A binder for this site on the phosphate ABC transporter substrate-binding protein of Catenovulum maritimum faces a surface where carboxylates and amides lie among aliphatic and aromatic side chains. Covering the nonpolar groups also strips water from their polar neighbours, which then need new partners. All structures and outcomes described here are computed predictions, and none has been tested by experiment.

The target sequence is MIVNKNNPISSMSKQEIIYIYTGRLMAFSNGEQAQPIDLYDGSQEKATFYKITTGKRLSQINSYWAKLSFTGRLKPPLALETQQAAVEYVVNNANAIAYIDEKYLTDDVKVVFRLDS

The starting antibody Fv is VH: EVQLQESGPSLVKPSQTLSLTCSVTGDSSSSLALSWIRKFPGNKLEYMGYIFKKGNTHYHPSLKSRISITRDTSKNQYYLQLNSVTTEDTATYYCARAFDFYWGQGTSVTVSS VL: DIVLTQSPATLSVTPGDSVSLSCRASQSVTIMLHWYQQKSHESPRLLIKYINQLASGIPSRFSGSGSGTDFTLSINSVETEDFGMYFCQQSISENYTFGGGTKLEIK

Here is the predicted structure of the unmutated complex.
């Protein structure tokens, strides 16, 4: 998990990440608004992220958001096509958080959580 | 403050390999995601590809058979090679930082007999 | 590839006029749409990133708007230094593309 280099948050718990990505939290622990970044459904990284964090398959995550989107009260994460686009957005947006493969790391982002397994 | 400077030959013959260098100075970071872009006569811009900190690359599919982007981290230099050039490869070539939207000065390349 | 269609191709104005430049994408680029200015014999310069975020050092007379597939760059009270080429660019796809450009010239 990466955030903007200038984001004062230096680490995050798995539970905070789950809450932000499911719309249960709208902010980082310091009160600043959080913008979660997602990948397109065909992404193996997306499937791995949600399996490790929530234990759910992508179909279950999509059903969760389909229900919430009908109410109009919560918005799913911003979906980008590629990890390159996710890194670009995080570099340029102070409130962004994203998941990426380590090979896409640059010095302009900060790692706040590492997905194991 | 980052400075990007492209260098290389201004004239290349058809069927040869175009080789360009991007020199990066003033960067406090030793690793960048760096891209190559070219501007054709008539003001058409084409994004050619990029290289990440770990050396992983992405190339535009139309160039994938002919293009190579590499780097030398000890020299803070990035390289573009384009094989089997034709007159249609005549353009101004730029290197740019992929995520800062900051472009170098550009170098003009003509492919001619 | 995602095609970005800019219109008009050329826009002739008098300094002090306000103008709008259009960029239309062949498919949604979400918010991943940026605007560049390029003057003769210069490198492209970022004006606006992510539709409406003014880049560092860019005068407030420049603004961006739009969503999804239709985007607009607006220049309020054009100055003589604003004449040149304007390009939109998308970064939603790793095959980045640029629009064909709009030339802003003195009437």
């Amino acid at each position: 998990m990466i955030v903007n280099k200038n984001n004062p948050i230096s680490s995050m718990s798995k539970q905070e990440i789950i809450y932000i990505y499911t719309g249960r939290l709208m902010a980082f622990s310091n009160g600043e608004q959080a913008q979660p970044i997602d990948l397109y459904d065909g992404s193996q990284e997306k499937a791995t992220f949600y399996k490790i964090t929530t234990g759910k398959r992508l179909s279950q995550i999509n059903s969760y958001w389909a229900k919430l989107s009908f109410t109009g009260r919560l918005k799913p994460p911003l979906a980008l096509e590629t990890q390159q686009a996710a890194v670009e957005y995080v570099v340029n947006n102070a409130n962004a958080i994203a998941y990426i493969d380590e090979k896409y790391l640059t010095d302009d982002v900060k790692v706040v959580f590492r997905l194991d397994s | 403050e980052v400075q990007l400077q492209e260098s290389g030959p201004s004239l290349v013959k058809p069927s040869q390999t175009l080789s360009l260098t991007c020199s990066v100075t003033g960067d406090s970071s030793s690793s960048l995601a760096l891209s190559w872009i070219r501007k054709f006569p008539g003001n058409k811009l084409e994004y050619m590809g990029y290289i990440f900190k770990k050396g992983n690359t992405h190339y535009h599919p139309s160039l994938k058979s002919r293009i190579s982007i590499t780097r030398d981290t000890s020299k803070n230099q990035y390289y573009l090679q384009l094989n089997s050039v034709t007159t249609e490869d005549t353009a101004t070539y730029y290197c740019a930082r992929a995520f800062d939207f900051y472009w170098g000065q550009g170098t003009s390349v003509t492919v001619s007999s | 590839d995602i095609v970005l269609t800019q219109s008009p191709a050329t826009l002739s104005v008098t300094p002090g006029d306000s103008v709008s430049l259009s960029c239309r994408a062949s498919q949604s680029v979400t918010i991943m749409l940026h605007w560049y200015q390029q003057k003769s014999h210069e490198s492209p310069r970022l004006l606006i990133k992510y539709i409406n975020q003014l880049a560092s050092g860019i005068p407030s007379r420049f603004s961006g708007s739009g969503s999804g597939t239709d985007f607009t760059l607006s220049i309020n009270s054009v100055e003589t230094e604003d004449f040149g080429m304007y390009f939109c660019q998308q970064s939603i796809s790793e095959n980045y593309t640029f629009g064909g450009g709009t030339k802003l010239e003195i009437k």

Numbering is sequential along each chain. Binder residues are labelled heavy or light, and unlabelled residues belong to the target. Each variant is built on the current lead, initially the starting design, and compared with it.

The first variant, heavy S29Q/F52T with light E94N, is a poorer predicted binder. In the starting design, heavy F52 rests against Y104 and T106, while heavy S29 and light E94 only graze the target. Losing the aromatic ring is a plausible cause, but the variant cannot be placed reliably enough to tell.

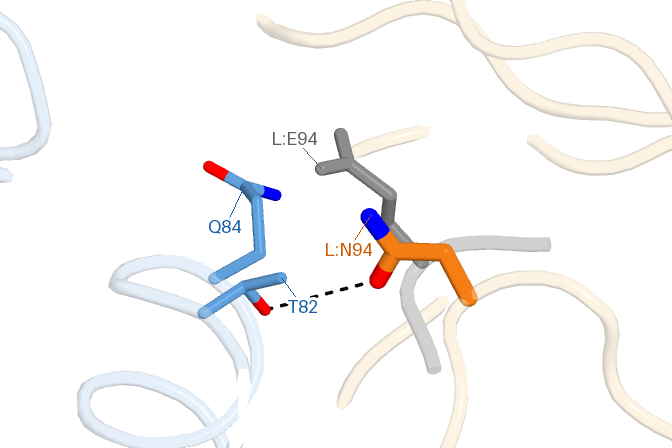
Light E94N beside target T82 and Q84, with the old side chain in gray, the new one in orange and target residues in blue. These views use one predicted model apiece and draw its polar contacts as dashes; the text counts only contacts that most of the models share.

Light I31L/S91N ranks lower. Light I31 originally lies against Y89, and light S91 hydrogen-bonds to E88. Either contact may be sensitive to side-chain shape, although the variant's binding geometry is uncertain.

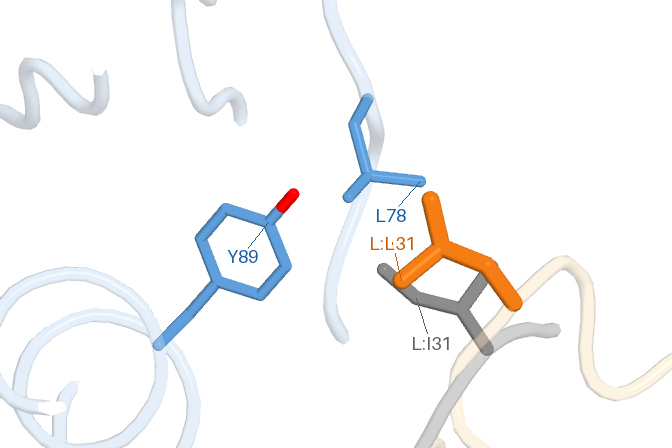
Light I31L with target L78 and Y89.

With light K49S/Y50R, predicted affinity is lower. Both original residues hydrogen-bond to target N92, and light Y50 also bonds to the side chain and backbone of E88 while covering Y89. No dependable arrangement emerges for the variant, but serine and arginine seem unlikely to reproduce this network.

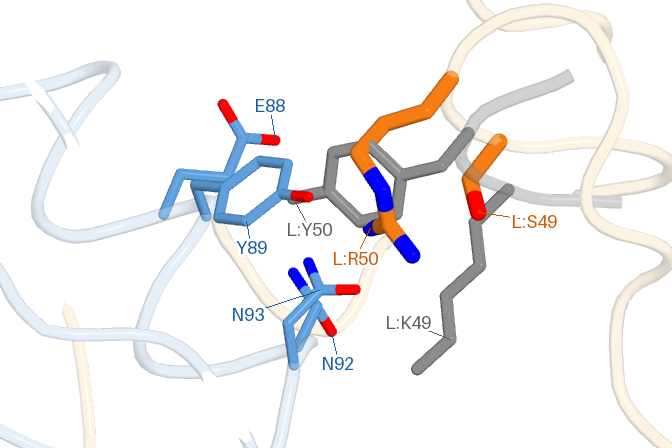
Light K49S/Y50R with target E88, Y89, N92 and N93.

Heavy F101L with light S93K gives a predicted loss. Heavy F101 lies across target E88 and N92, whereas light S93 scarcely reaches E81. Leucine may cover the helix less well, though the new contacts cannot be assigned with confidence.

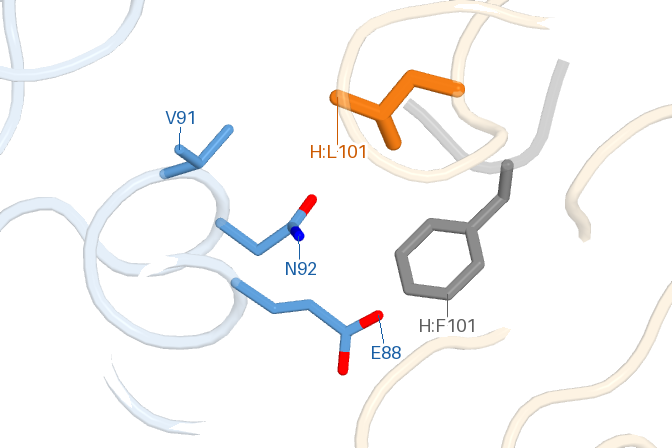
Heavy F101L near target E88, V91 and N92.

Heavy L32N with light Y96S ranks higher and becomes the current lead. The leucine has no stable contact, but heavy N32 hydrogen-bonds to D108, which loses its salt bridge to heavy R97. Light S96 gives up only marginal contacts with Q84 and E88. An amide plausibly suits this acidic loop better than a hydrocarbon, although neither change is tested alone.

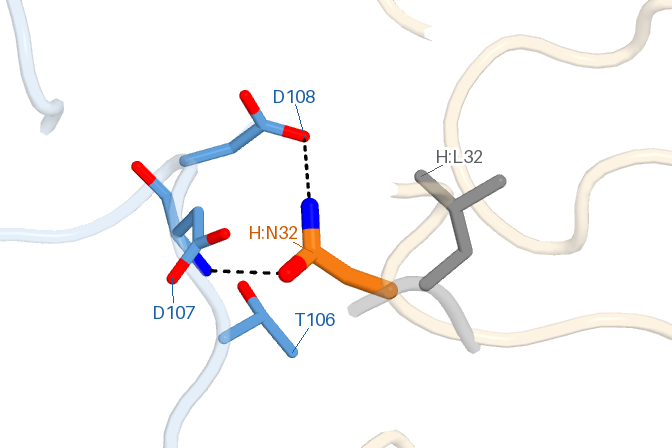
Heavy L32N with target T106, D107 and D108.

Light H34Y/E94Y is predicted to bind more weakly. Light Y34 gains a hydrogen bond to E88 as light S91 loses its own, and light Y94 meets T82 as the glutamate does. The added bulk appears merely to exchange one partner of E88 for another.

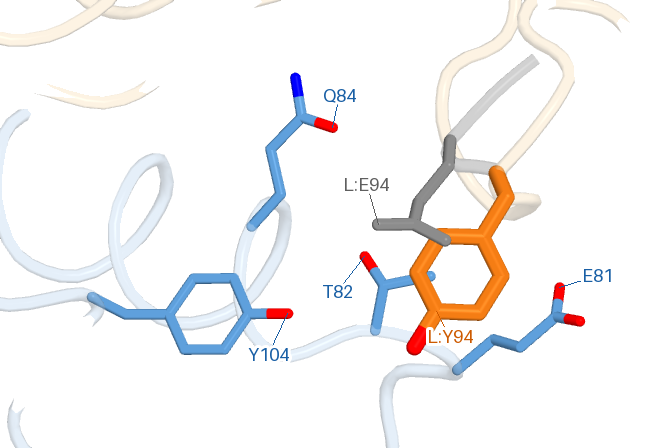
Light E94Y among target E81, T82, Q84 and Y104.

Heavy D100K with light I92N produces a large predicted gain, and both changes are carried forward. Heavy K100 replaces an aspartate that has no lasting contact, lying against V91 and forming a salt bridge with D108. Light N92 trades the isoleucine's contact with L80 for hydrogen bonds to Y40, to the E81 backbone and, through its own backbone, to T82. Complementary charge and satisfied polar groups probably outweigh the packing lost by heavy Y50, F52 and K54.

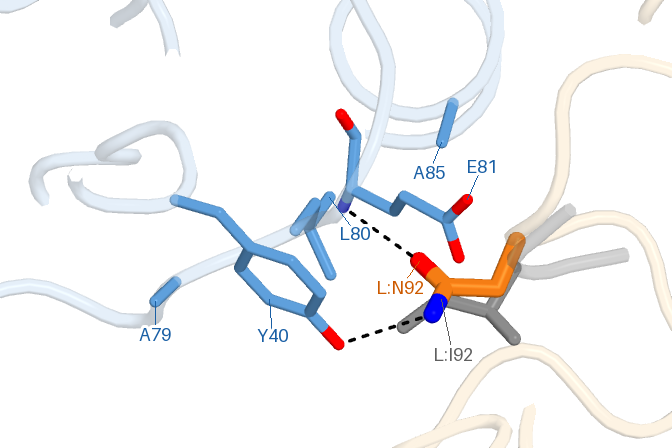
Light I92N with target Y40, L80 and E81.

Heavy F101R with light H34Y is a far poorer predicted binder. Both new residues engage E88, the arginine by a salt bridge and the tyrosine by a hydrogen bond. However, the phenylalanine's packing disappears, as do hydrogen bonds from light Y50 to E88, light Q53 to N93 and light N92 to the E81 backbone. Crowding E88 seems to disrupt more than it adds.

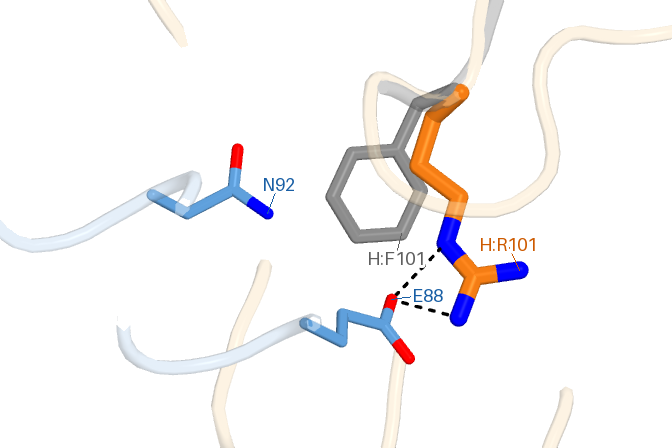
Heavy F101R beside target E88 and N92.

Heavy S31R/K54S with light I31V ranks about the same, so the current lead stands. Heavy R31 bonds to D107 through its backbone, while heavy S54 replaces a salt bridge to E102 with a hydrogen bond to the K103 backbone. Light V31 preserves the contacts with L78 and Y89. Gains and losses may simply cancel.

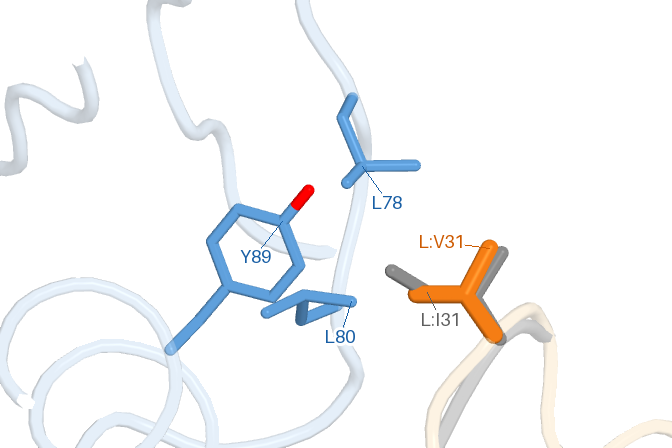
Light I31V with target L78, L80 and Y89.

Predicted affinity is lower for heavy N32Y with light S93G. In the current lead, heavy N32 hydrogen-bonds to the D107 backbone; the tyrosine instead leans on D108, and heavy K100 loses its salt bridge there. Light G93 remains peripheral, but light N92 loses its bond to the E81 backbone. New contacts from neighbouring heavy-chain residues apparently do not compensate.

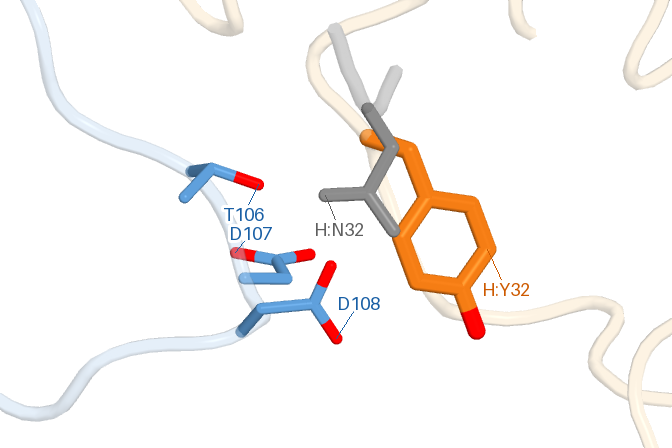
Heavy N32Y near target T106, D107 and D108.

Heavy F99Y/K100R ranks lower. Heavy Y99 retains the ring's contacts with Q84, V87, E88 and T106 and adds a hydrogen bond to the Y104 backbone, while heavy R100 keeps the D108 salt bridge. These contacts do not explain the loss.

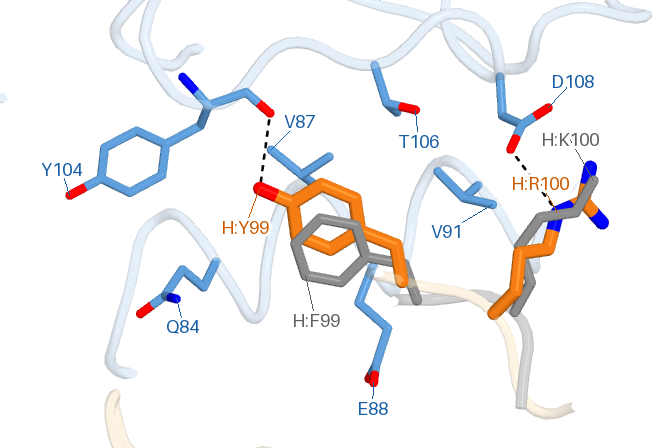
Heavy F99Y/K100R with target Q84, V87, E88, V91, Y104, T106 and D108.

Heavy K54R with light N92I is predicted to bind more weakly. Arginine maintains the salt bridge to E102, whereas isoleucine regains L80 at the expense of hydrogen bonds to Y40 and the E81 backbone. Those missing bonds are the likelier cause.

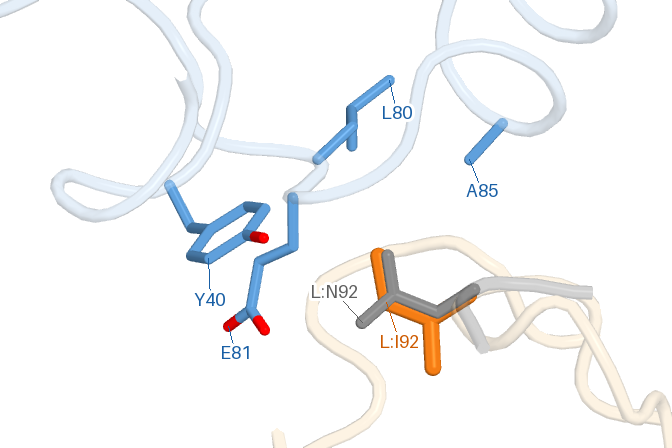
Light N92I with target Y40, L80, E81 and A85.

Heavy S31R with light T30S/I31V is a better predicted binder and becomes the current lead. Light S30 hydrogen-bonds to the A79 backbone, which threonine only brushes. Light V31 still meets L78 and Y89, and heavy R31 finds no consistent partner. Because those two changes also occur in the earlier neutral variant, the serine is the probable contributor, though heavy K54S in that variant confounds the comparison.

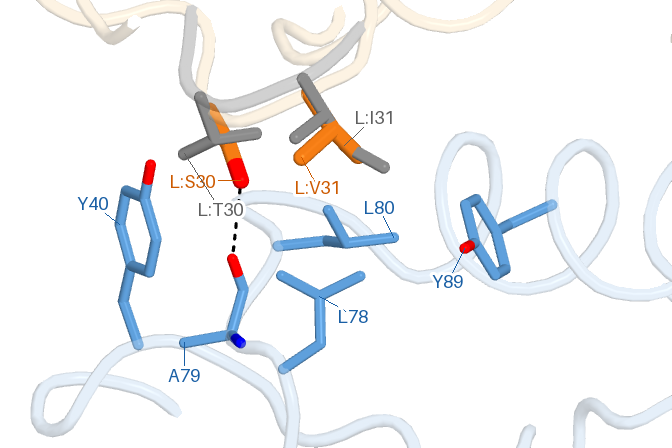
Light T30S/I31V with target Y40, L78, A79, L80 and Y89.

Heavy K53R with light A55E leaves predicted affinity essentially unchanged and is not retained. Arginine preserves the lysine's salt bridge to D107, suggesting that either cation serves, and light position 55 makes no stable contact in either form.

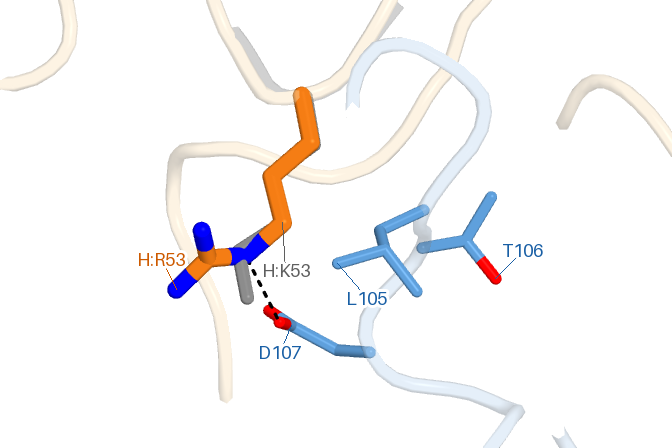
Heavy K53R beside target L105, T106 and D107.

Heavy F52N with light N92I brings a large predicted loss. Heavy N52 bonds to the K103 backbone but gives up the ring's packing against Q84 and Y104, and light I92 again forfeits the bonds to Y40 and E81. Polar contacts from heavy K54, heavy N56 and light S30 also vanish. Weakening both chains' contacts together may explain the size of the effect.

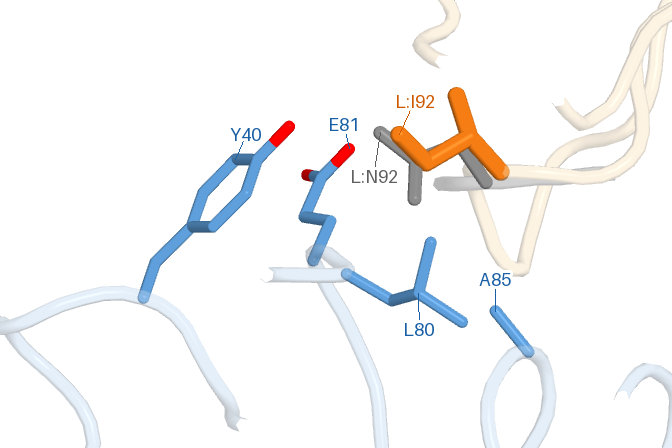
Light N92I near target Y40, L80, E81 and A85.

Heavy F52Y with light S91W ranks lower. The tyrosine stays on Y104 but shifts from Q84 to T106, while the tryptophan packs against and hydrogen-bonds to Q84. The serine's bond to E88 is lost, which suggests that a small donor fits better here.

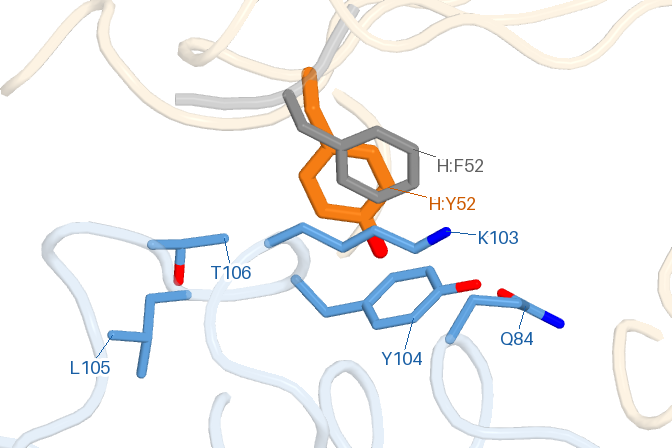
Heavy F52Y with target Q84, Y104 and T106.

Heavy F101W with light S30T/N92I is predicted to bind far more weakly. Tryptophan keeps the contact with target N92, but light Y50 loses its hydrogen bond to that residue. The two light-chain reversions remove the bonds to Y40 and to the backbones of A79 and E81, and these losses probably accumulate.

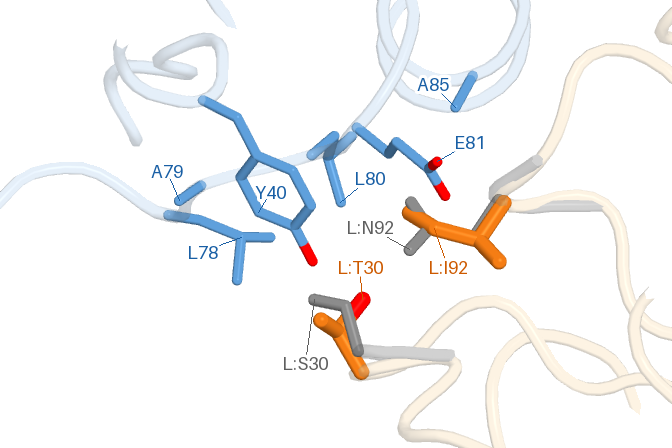
Light S30T/N92I with target Y40, A79, L80 and E81.

The best design overall carries heavy S31R/L32N/D100K and light T30S/I31V/I92N/Y96S. It ranks far higher than the start, and its interface is modelled with confidence.

Its sequence is VH: EVQLQESGPSLVKPSQTLSLTCSVTGDSSSRNALSWIRKFPGNKLEYMGYIFKKGNTHYHPSLKSRISITRDTSKNQYYLQLNSVTTEDTATYYCARAFKFYWGQGTSVTVSS VL: DIVLTQSPATLSVTPGDSVSLSCRASQSVSVMLHWYQQKSHESPRLLIKYINQLASGIPSRFSGSGSGTDFTLSINSVETEDFGMYFCQQSNSENSTFGGGTKLEIK

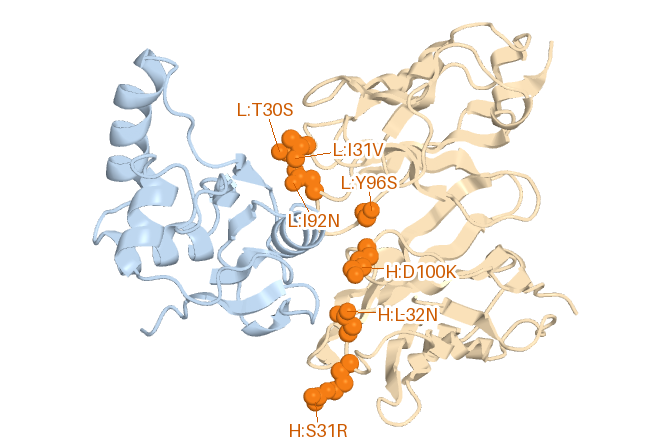
The whole final complex, with the target in pale blue, the binder in pale orange and side chains that differ from the start as orange spheres.

Taken together, the predictions favor an aromatic centre flanked by well-matched polar groups. Heavy F99, heavy F101 and light Y50 cover the target helix from Q84 to N92, heavy F52 lies against Y104, and nonpolar light V31 and M32 meet L78, L80 and Y89. The acidic edge calls for cations at heavy 53, 54 and 100, facing D107, E102 and D108 respectively, with a small amide at heavy 32. The backbone around A79 and E81 suits short hydrogen-bonding side chains, serine at light 30 and especially asparagine at light 92.

Since changes always come in combination, preferences at single positions remain inferences. Within that limit, the predictions argue against removing the rings at heavy 52, heavy 101 or light 50, returning light 92 to isoleucine, and placing bulkier residues at light 34 or 91, where they appear to disturb the hydrogen bonds that E88 already receives.